# Substitutions in a minibinder against a cyanobacterial TY-Chap domain

The target was the TY-Chap central domain-containing protein from Cyanobacteriota.

Target sequence: MNPPPLPNLHDRVAEILRRSGVPYLEQDGAFFVDRGTTRVTVLLCTWNQYSVVRIYAPVASHFVRVDETLTRFLACENNRVLFGKFSLDMEARCIWFEHALLGDFLDADELLVALESVAAIADEYDEPIAAMSGGERFSD

Starting binder sequence: DEEEIRELLRILRELKEILRILSKMEREVEEEVFREGSAEAFELLDELQDLRDRYVRWFVIFMMKKKREKRREERERRR

Backbone model:
């Protein structure tokens, strides 16, 4: 089975954003969409035989504290959010909220709802997670 | 501060140069995965995609820091 080429998925994502009137910045193969108080990243990749749309937003960067309170909170909230996950990125020192969609059958509503939801959840949680981690919010 | 922004720029430049060098082969690697499906080709594609994701995440961190510095400079000018 052949996964679809990423250039076709790239054009589809761009078309969806343009037709929906969503302003975006494109750089180095990624899309950046300002939403609320944050900026959501859309990055395309493949996994096994599937094309994938990765969607993520920063929740808290430059964190200085990763303790049981923070890690328990992230784990518990991951059990409560409807889709997506908080991730702890030790390399970039950032806590992200992120979700992935299959690109092979992507439609406009899937992409746009995911963008809105990732932005909304990142914004809802950025203050408490920044406080727990000693990090900075995108809006800071 | 300015030192952190300078360090972030250094990281971004190094990653982008590595990405530029490797991306010359990206299309060929993707075609080999589609054509042959070899484990080695899949592993290389995964590594390239991980590197691109890492670059983009650092670029987001850089954007956040630049935005914060611009706001700080504007506040200082108003004083």
């Amino acid at each position: 089975m052949n996964p679809p080429p990423l250039p076709n998925l790239h054009d589809r994502v761009a078309e969806i954003l343009r037709r929906s009137g969503v302003p975006y910045l494109e750089q180095d193969g990624a899309f950046f969409v300002d939403r609320g108080t944050t900026r959501v990243t859309v990055l395309l990749c493949t996994w096994n035989q599937y094309s994938v749309v990765r969607i993520y937003a920063p929740v808290a960067s430059h964190f200085v504290r990763v303790d049981e309170t923070l890690t328990r909170f992230l784990a518990c909230e991951n059990n409560r959010v409807l889709f997506g996950k908080f991730s702890l990125d030790m390399e970039a020192r950032c806590i992200w909220f992120e979700h992935a969609l299959l690109g092979d059958f992507l439609d406009a509503d899937e992409l746009l709802v995911a963008l809105e939801s990732v932005a909304a959840i990142a914004d809802e949680y950025d203050e408490p997670i920044a406080a727990m981690s000693g990090g900075e919010r995108f809006s800071d | 501060d300015e030192e952190e922004i300078r360090e972030l720029l250094r990281i971004l430049r190094e990653l982008k140069e590595i990405l530029r060098i490797l991306s010359k082969m990206e299309r060929e690697v993707e075609e080999e995965v589609f054509r042959e499906g070899s484990a080695e080709a899949f592993e290389l594609l995964d590594e390239l995609q991980d590197l691109r994701d890492r670059y983009v995440r650092w670029f987001v961190i850089f954007m956040m820091k630049k935005k914060r510095e611009k706001r700080r400079e504007e506040r200082e000018r108003r004083r």

Every structure and binding outcome described here was predicted by computation rather than measured.

## F42W

The binder was altered by F42W, which tightened its predicted grip on the target. On the binder's second helix, F42 had rested against target N48; the broader tryptophan ring also reached target T46 and Q49. Elsewhere, binder R52 gained a hydrogen bond to the backbone of target L44, while binder K16 exchanged a salt bridge with target D28 for contact with Q27. The wider coverage plausibly helped, and this mutant became the incumbent, the best design so far.

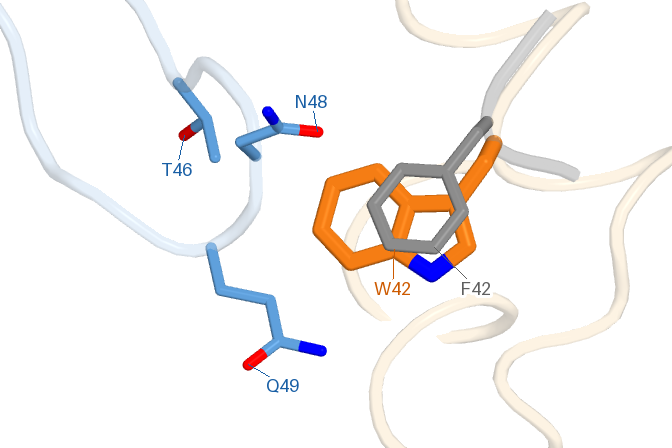
F42W beside target T46, N48 and Q49, with the old side chain gray, the new one orange and target residues blue. Each close-up shows one of several predicted models, with close polar atoms joined by dashes; the discussion ignores those that don't recur across predictions.

## R52W

The R52W mutant, modelled in complex with the target, was seemingly a far weaker binder than the incumbent. Tryptophan at this second-helix position lay against target D28 and L43 and hydrogen-bonded to the D28 backbone. These contacts apparently could not replace arginine's bond to the target's L44 backbone.

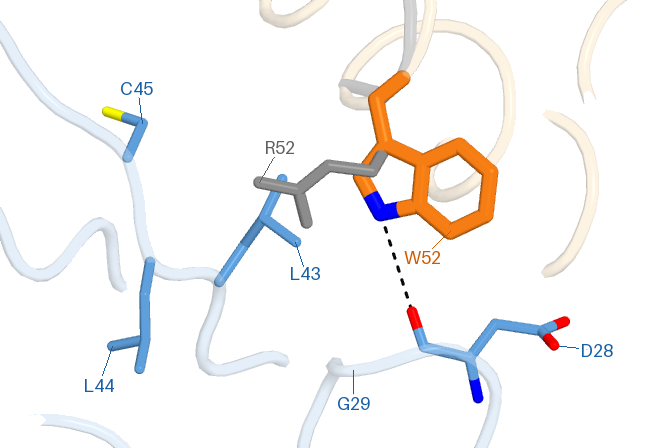
R52W with target D28, G29 and L43 to C45.

## R52F

Our model estimated that R52F greatly diminished binding. Phenylalanine also touched target D28 and L43, but its side chain could donate no hydrogen bond, and the link to L44 disappeared. A smaller ring was no remedy.

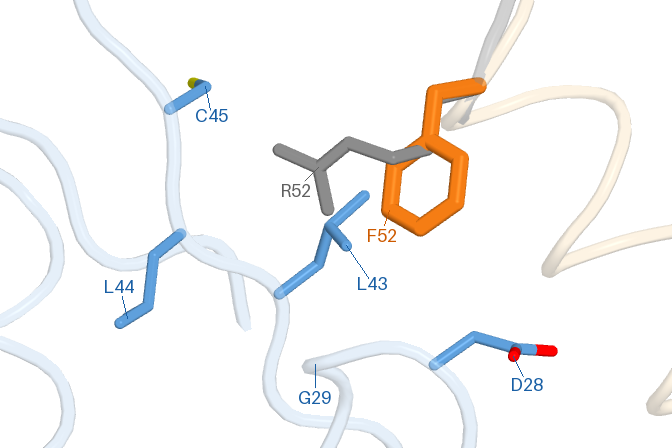
R52F with target D28, G29 and L43 to C45.

## L19Y

The binder was changed by L19Y, and severe impairment of binding was predicted. On the first helix, L19 had only grazed target D28. Tyrosine pressed against that residue and hydrogen-bonded to its backbone, while binder K16 lost target Q27. Despite the added contact, the ring may have fitted poorly into the space leucine had occupied.

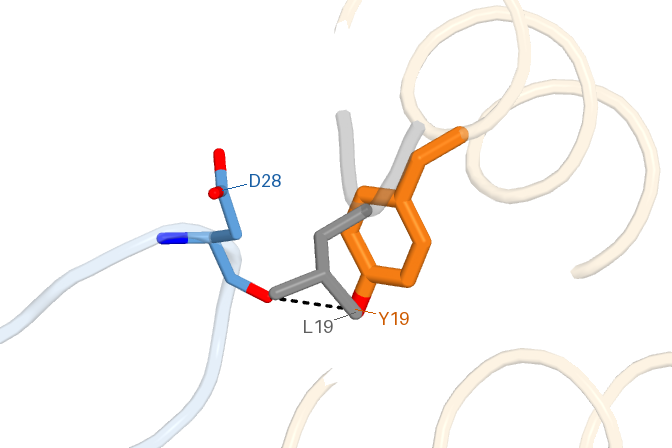
L19Y beside target D28.

## R52L

Altering the binder by R52L loosened its predicted grip considerably. Leucine made a nonpolar contact with target L43 but offered nothing to the L44 backbone. Its failure suggested that aromatic bulk alone did not explain the earlier losses at this position.

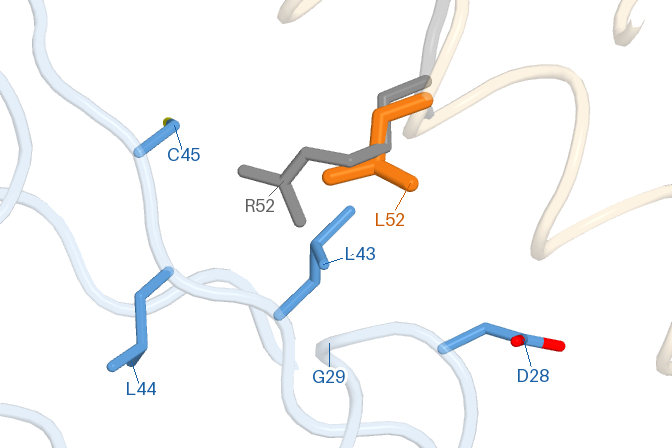
R52L with target D28, G29 and L43 to C45.

## R71K

In the modelled complex, the R71K mutant seemed to bind about as well as the incumbent, which was retained. Late in the second helix, arginine had hydrogen-bonded to the backbone of target F138, S139 and D140. Lysine kept the positive charge and only the S139 bond, so the fuller network at the target's tail appeared dispensable.

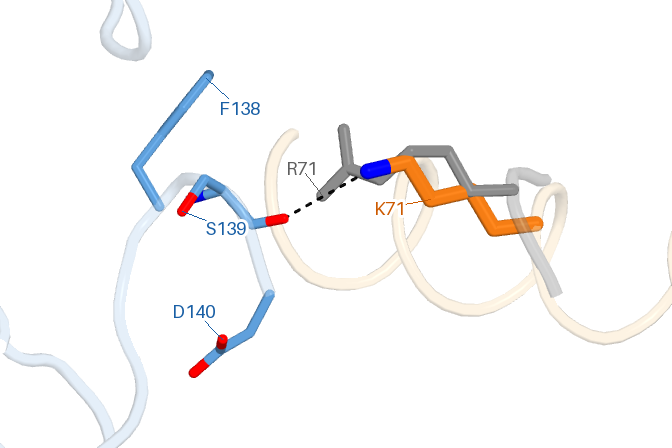
R71K beside target F138, S139 and D140.

## L45F

Our model estimated that L45F diminished binding. Both side chains touched target T46 from the second helix, so the ring found no new partner. Meanwhile, binder W42 lost target N48 and binder R52 lost its bond to L44, suggesting that the extra bulk unsettled its neighbours.

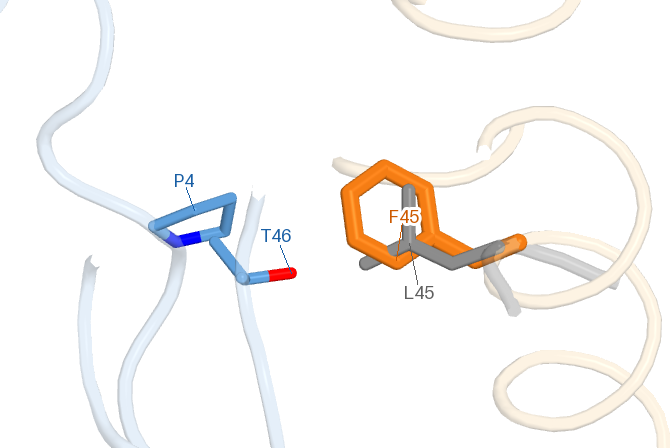
L45F near target P4 and T46.

## R52I

The binder was changed by R52I, with a large predicted impairment of binding. Like leucine, isoleucine met target L43 and gave up the L44 hydrogen bond. Every hydrophobic replacement had lost that bond, suggesting that this site needed arginine's long reach and polar tip.

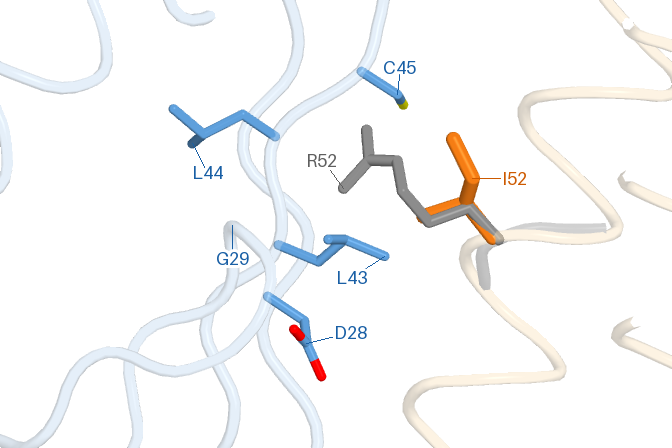
R52I with target D28, G29 and L43 to C45.

## D53T

The D53T substitution loosened the binder's predicted grip. In the middle of the second helix, aspartate had touched target L43, formed a salt bridge with target R54 and hydrogen-bonded to target Y56. Threonine kept L43 and hydrogen-bonded to the arginine, but lacked the charge and the Y56 bond, which probably accounted for the decline.

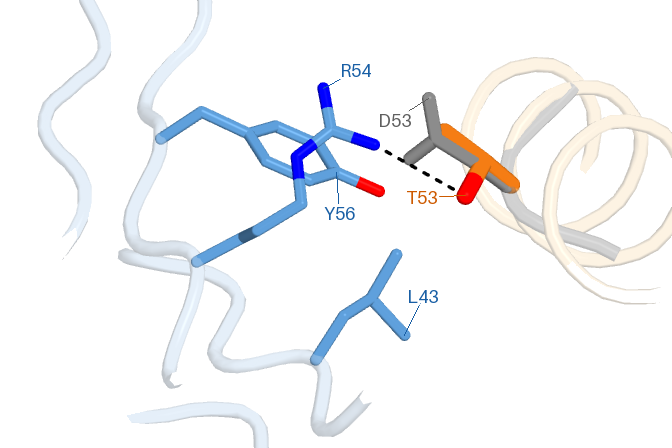
D53T with target L43, R54 and Y56.

## R57L

Modelled with the target, the R57L mutant appeared to be a much weaker binder. Arginine at this second-helix position had lain along target Y56 and W96 and paired with E98, despite the nearby positive charge of target R54. Leucine preserved the aromatic contacts and added target L43, but lost the salt bridge, and binder D53 lost its bond to Y56. Those polar links seemed to outweigh any relief from repulsion.

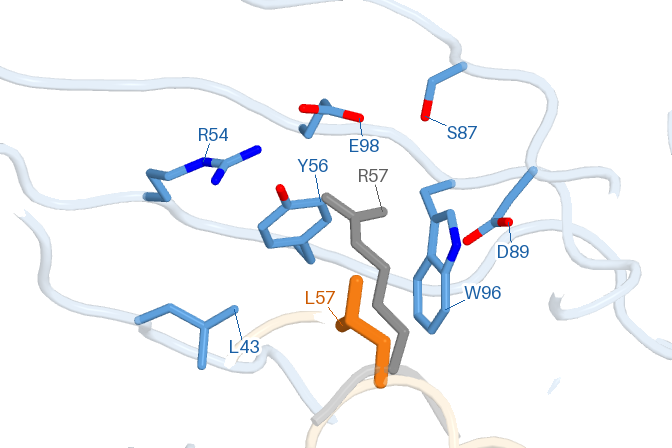
R57L amid target L43, R54, Y56, S87, D89, W96 and E98.

## L19F

Our model estimated that L19F sharply diminished binding. Phenylalanine made no lasting contact with the target, and binder K16, W58 and M63 lost target Q27, A92 and F32, respectively. Both rings tried here had fared badly, perhaps by disturbing how the binder's helices sat together, though the contacts did not establish a cause.

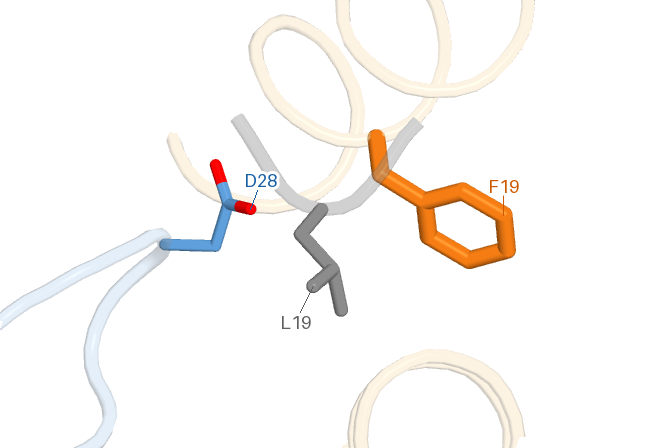
L19F near target D28.

## V56L

The binder was changed by V56L, and an enhancement of binding was predicted. From the second helix, valine had touched A30, F32 and L43 on the target's strands. The longer leucine kept these and reached target T41, probably filling this largely nonpolar patch more completely. Binder M64 also gained target T38 and R39, while W42 exchanged target Q49 for P3. This mutant, carrying F42W+V56L, became the incumbent.

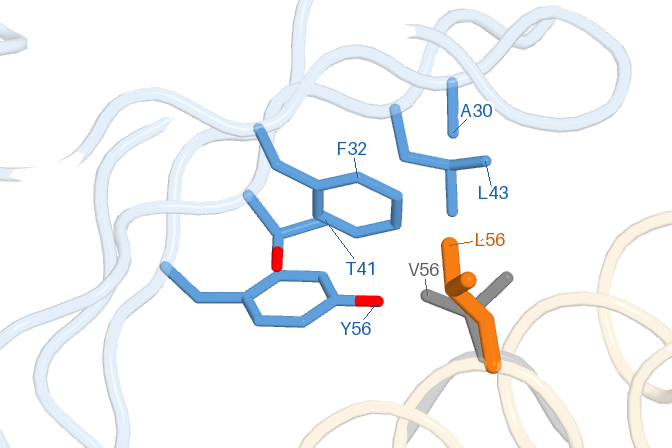
V56L with target A30, F32, T41, L43 and Y56.

## V60I

Altering the binder by V60I loosened its predicted grip relative to the new incumbent. Valine, a helical turn beyond binder L56, had nestled against target F32, P58 and W96. Isoleucine traded P58 for T41, while L56 lost target T41 and A30. The enlarged side chain seemed to compete with its neighbour for space.

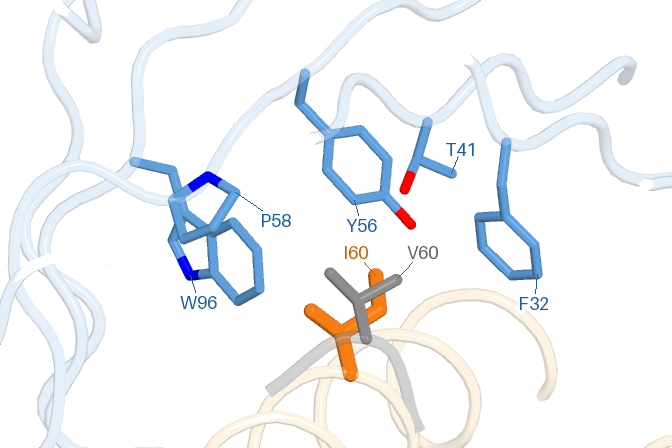
V60I with target F32, T41, Y56, P58 and W96.

## D53L

The D53L mutant was seemingly a weaker binder in the modelled complex. Leucine touched target L43 and Y56 but could form neither the salt bridge to target R54 nor the hydrogen bond to Y56. As with threonine, a neutral side chain appeared to be a poor substitute for the carboxylate.

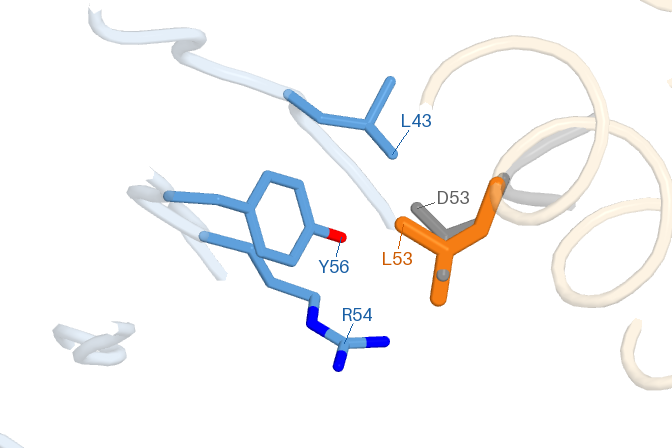
D53L with target L43, R54 and Y56.

## R57G

Our model estimated that R57G greatly diminished binding. No reliable bound arrangement emerged, so new contacts could not be assigned. Glycine removed the side chain that had engaged target Y56, W96 and E98, and may also have destabilized the helix.

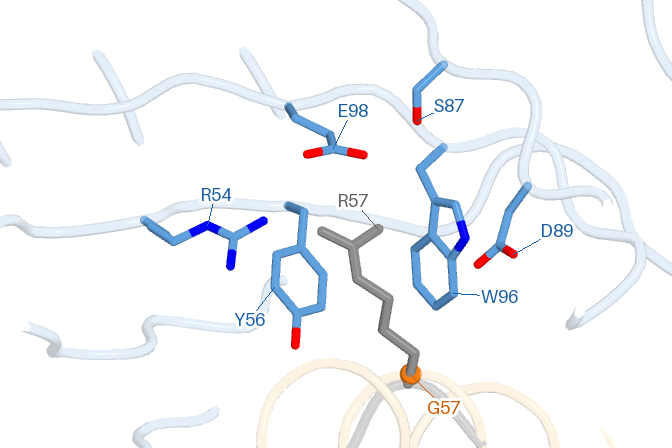
R57G laid onto the earlier design's pose, with target R54, Y56, S87, D89, W96 and E98.

## M63Y

The binder was changed by M63Y, with essentially no net effect on predicted binding. Methionine, further along the second helix, had touched target F32. Tyrosine instead lay against target R39 and hydrogen-bonded to it. The exchange was apparently even, and the incumbent stayed.

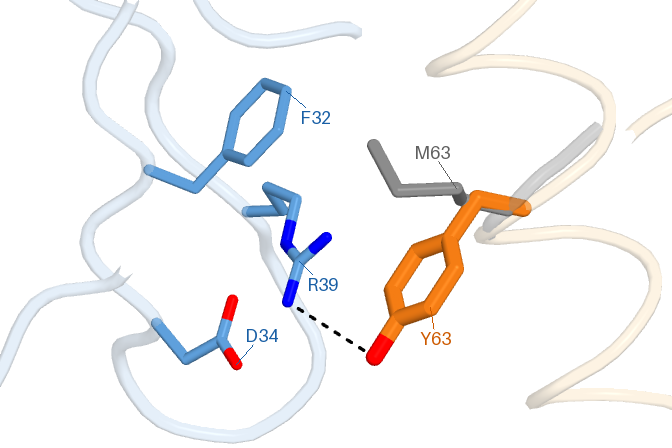
M63Y with target F32, D34 and R39.

## Q49R

The binder was altered by Q49R, which loosened its predicted grip. From the second helix, glutamine had touched target C45 and hydrogen-bonded to both the side chain and backbone of target T46. Arginine kept C45 and reached target L6, but lost those bonds, and binder R52 lost its bond to L44. The shorter, neutral amide seemed better matched to this strand.

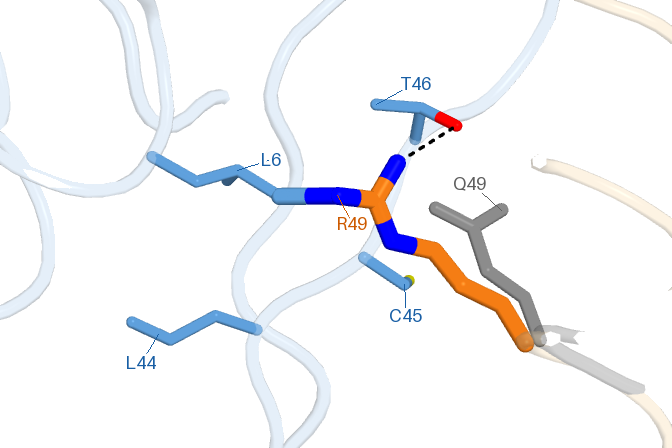
Q49R with target L6, L44, C45 and T46.

## The final design

The best design carried F42W+V56L. It was predicted to bind far better than the starting binder, with a confidently modelled interface.

Final binder sequence: DEEEIRELLRILRELKEILRILSKMEREVEEEVFREGSAEAWELLDELQDLRDRYLRWFVIFMMKKKREKRREERERRR

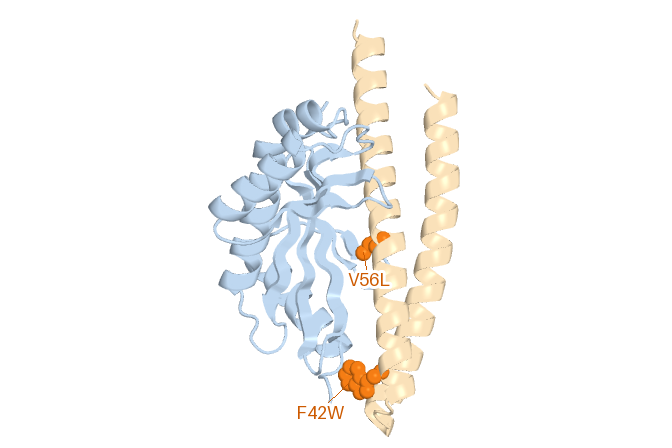
The final complex, with the target pale blue, the binder pale orange and the side chains that differ from the start shown as orange spheres.

## What the predictions favor

The predictions favored a helix that presented a closely fitted nonpolar surface to the target's strands. Leucine at binder position 56 covered target A30, F32, T41 and L43, while valine at 60 suited F32, P58 and W96 better than isoleucine did. Binder F59, I61 and M64 extended this surface but were not varied. Tryptophan was preferred to phenylalanine at binder position 42, although its target partners shifted, ending with P3.

Beside that surface, the predictions favored specific polar side chains on the binder: glutamine at 49 for target T46, arginine at 52 for the target's L44 backbone, aspartate at 53 for target R54 and Y56, and arginine at 57 for target E98 and the rings of Y56 and W96. Binder positions 63 and 71 were more forgiving, accepting tyrosine and lysine, respectively.

The changes to avoid were hydrophobic replacements at binder position 52, loss of the charge at 53 or 57, arginine at 49, and aromatic rings at 19 or 45. Extra bulk improved predicted binding only where it extended coverage while leaving this polar network in place.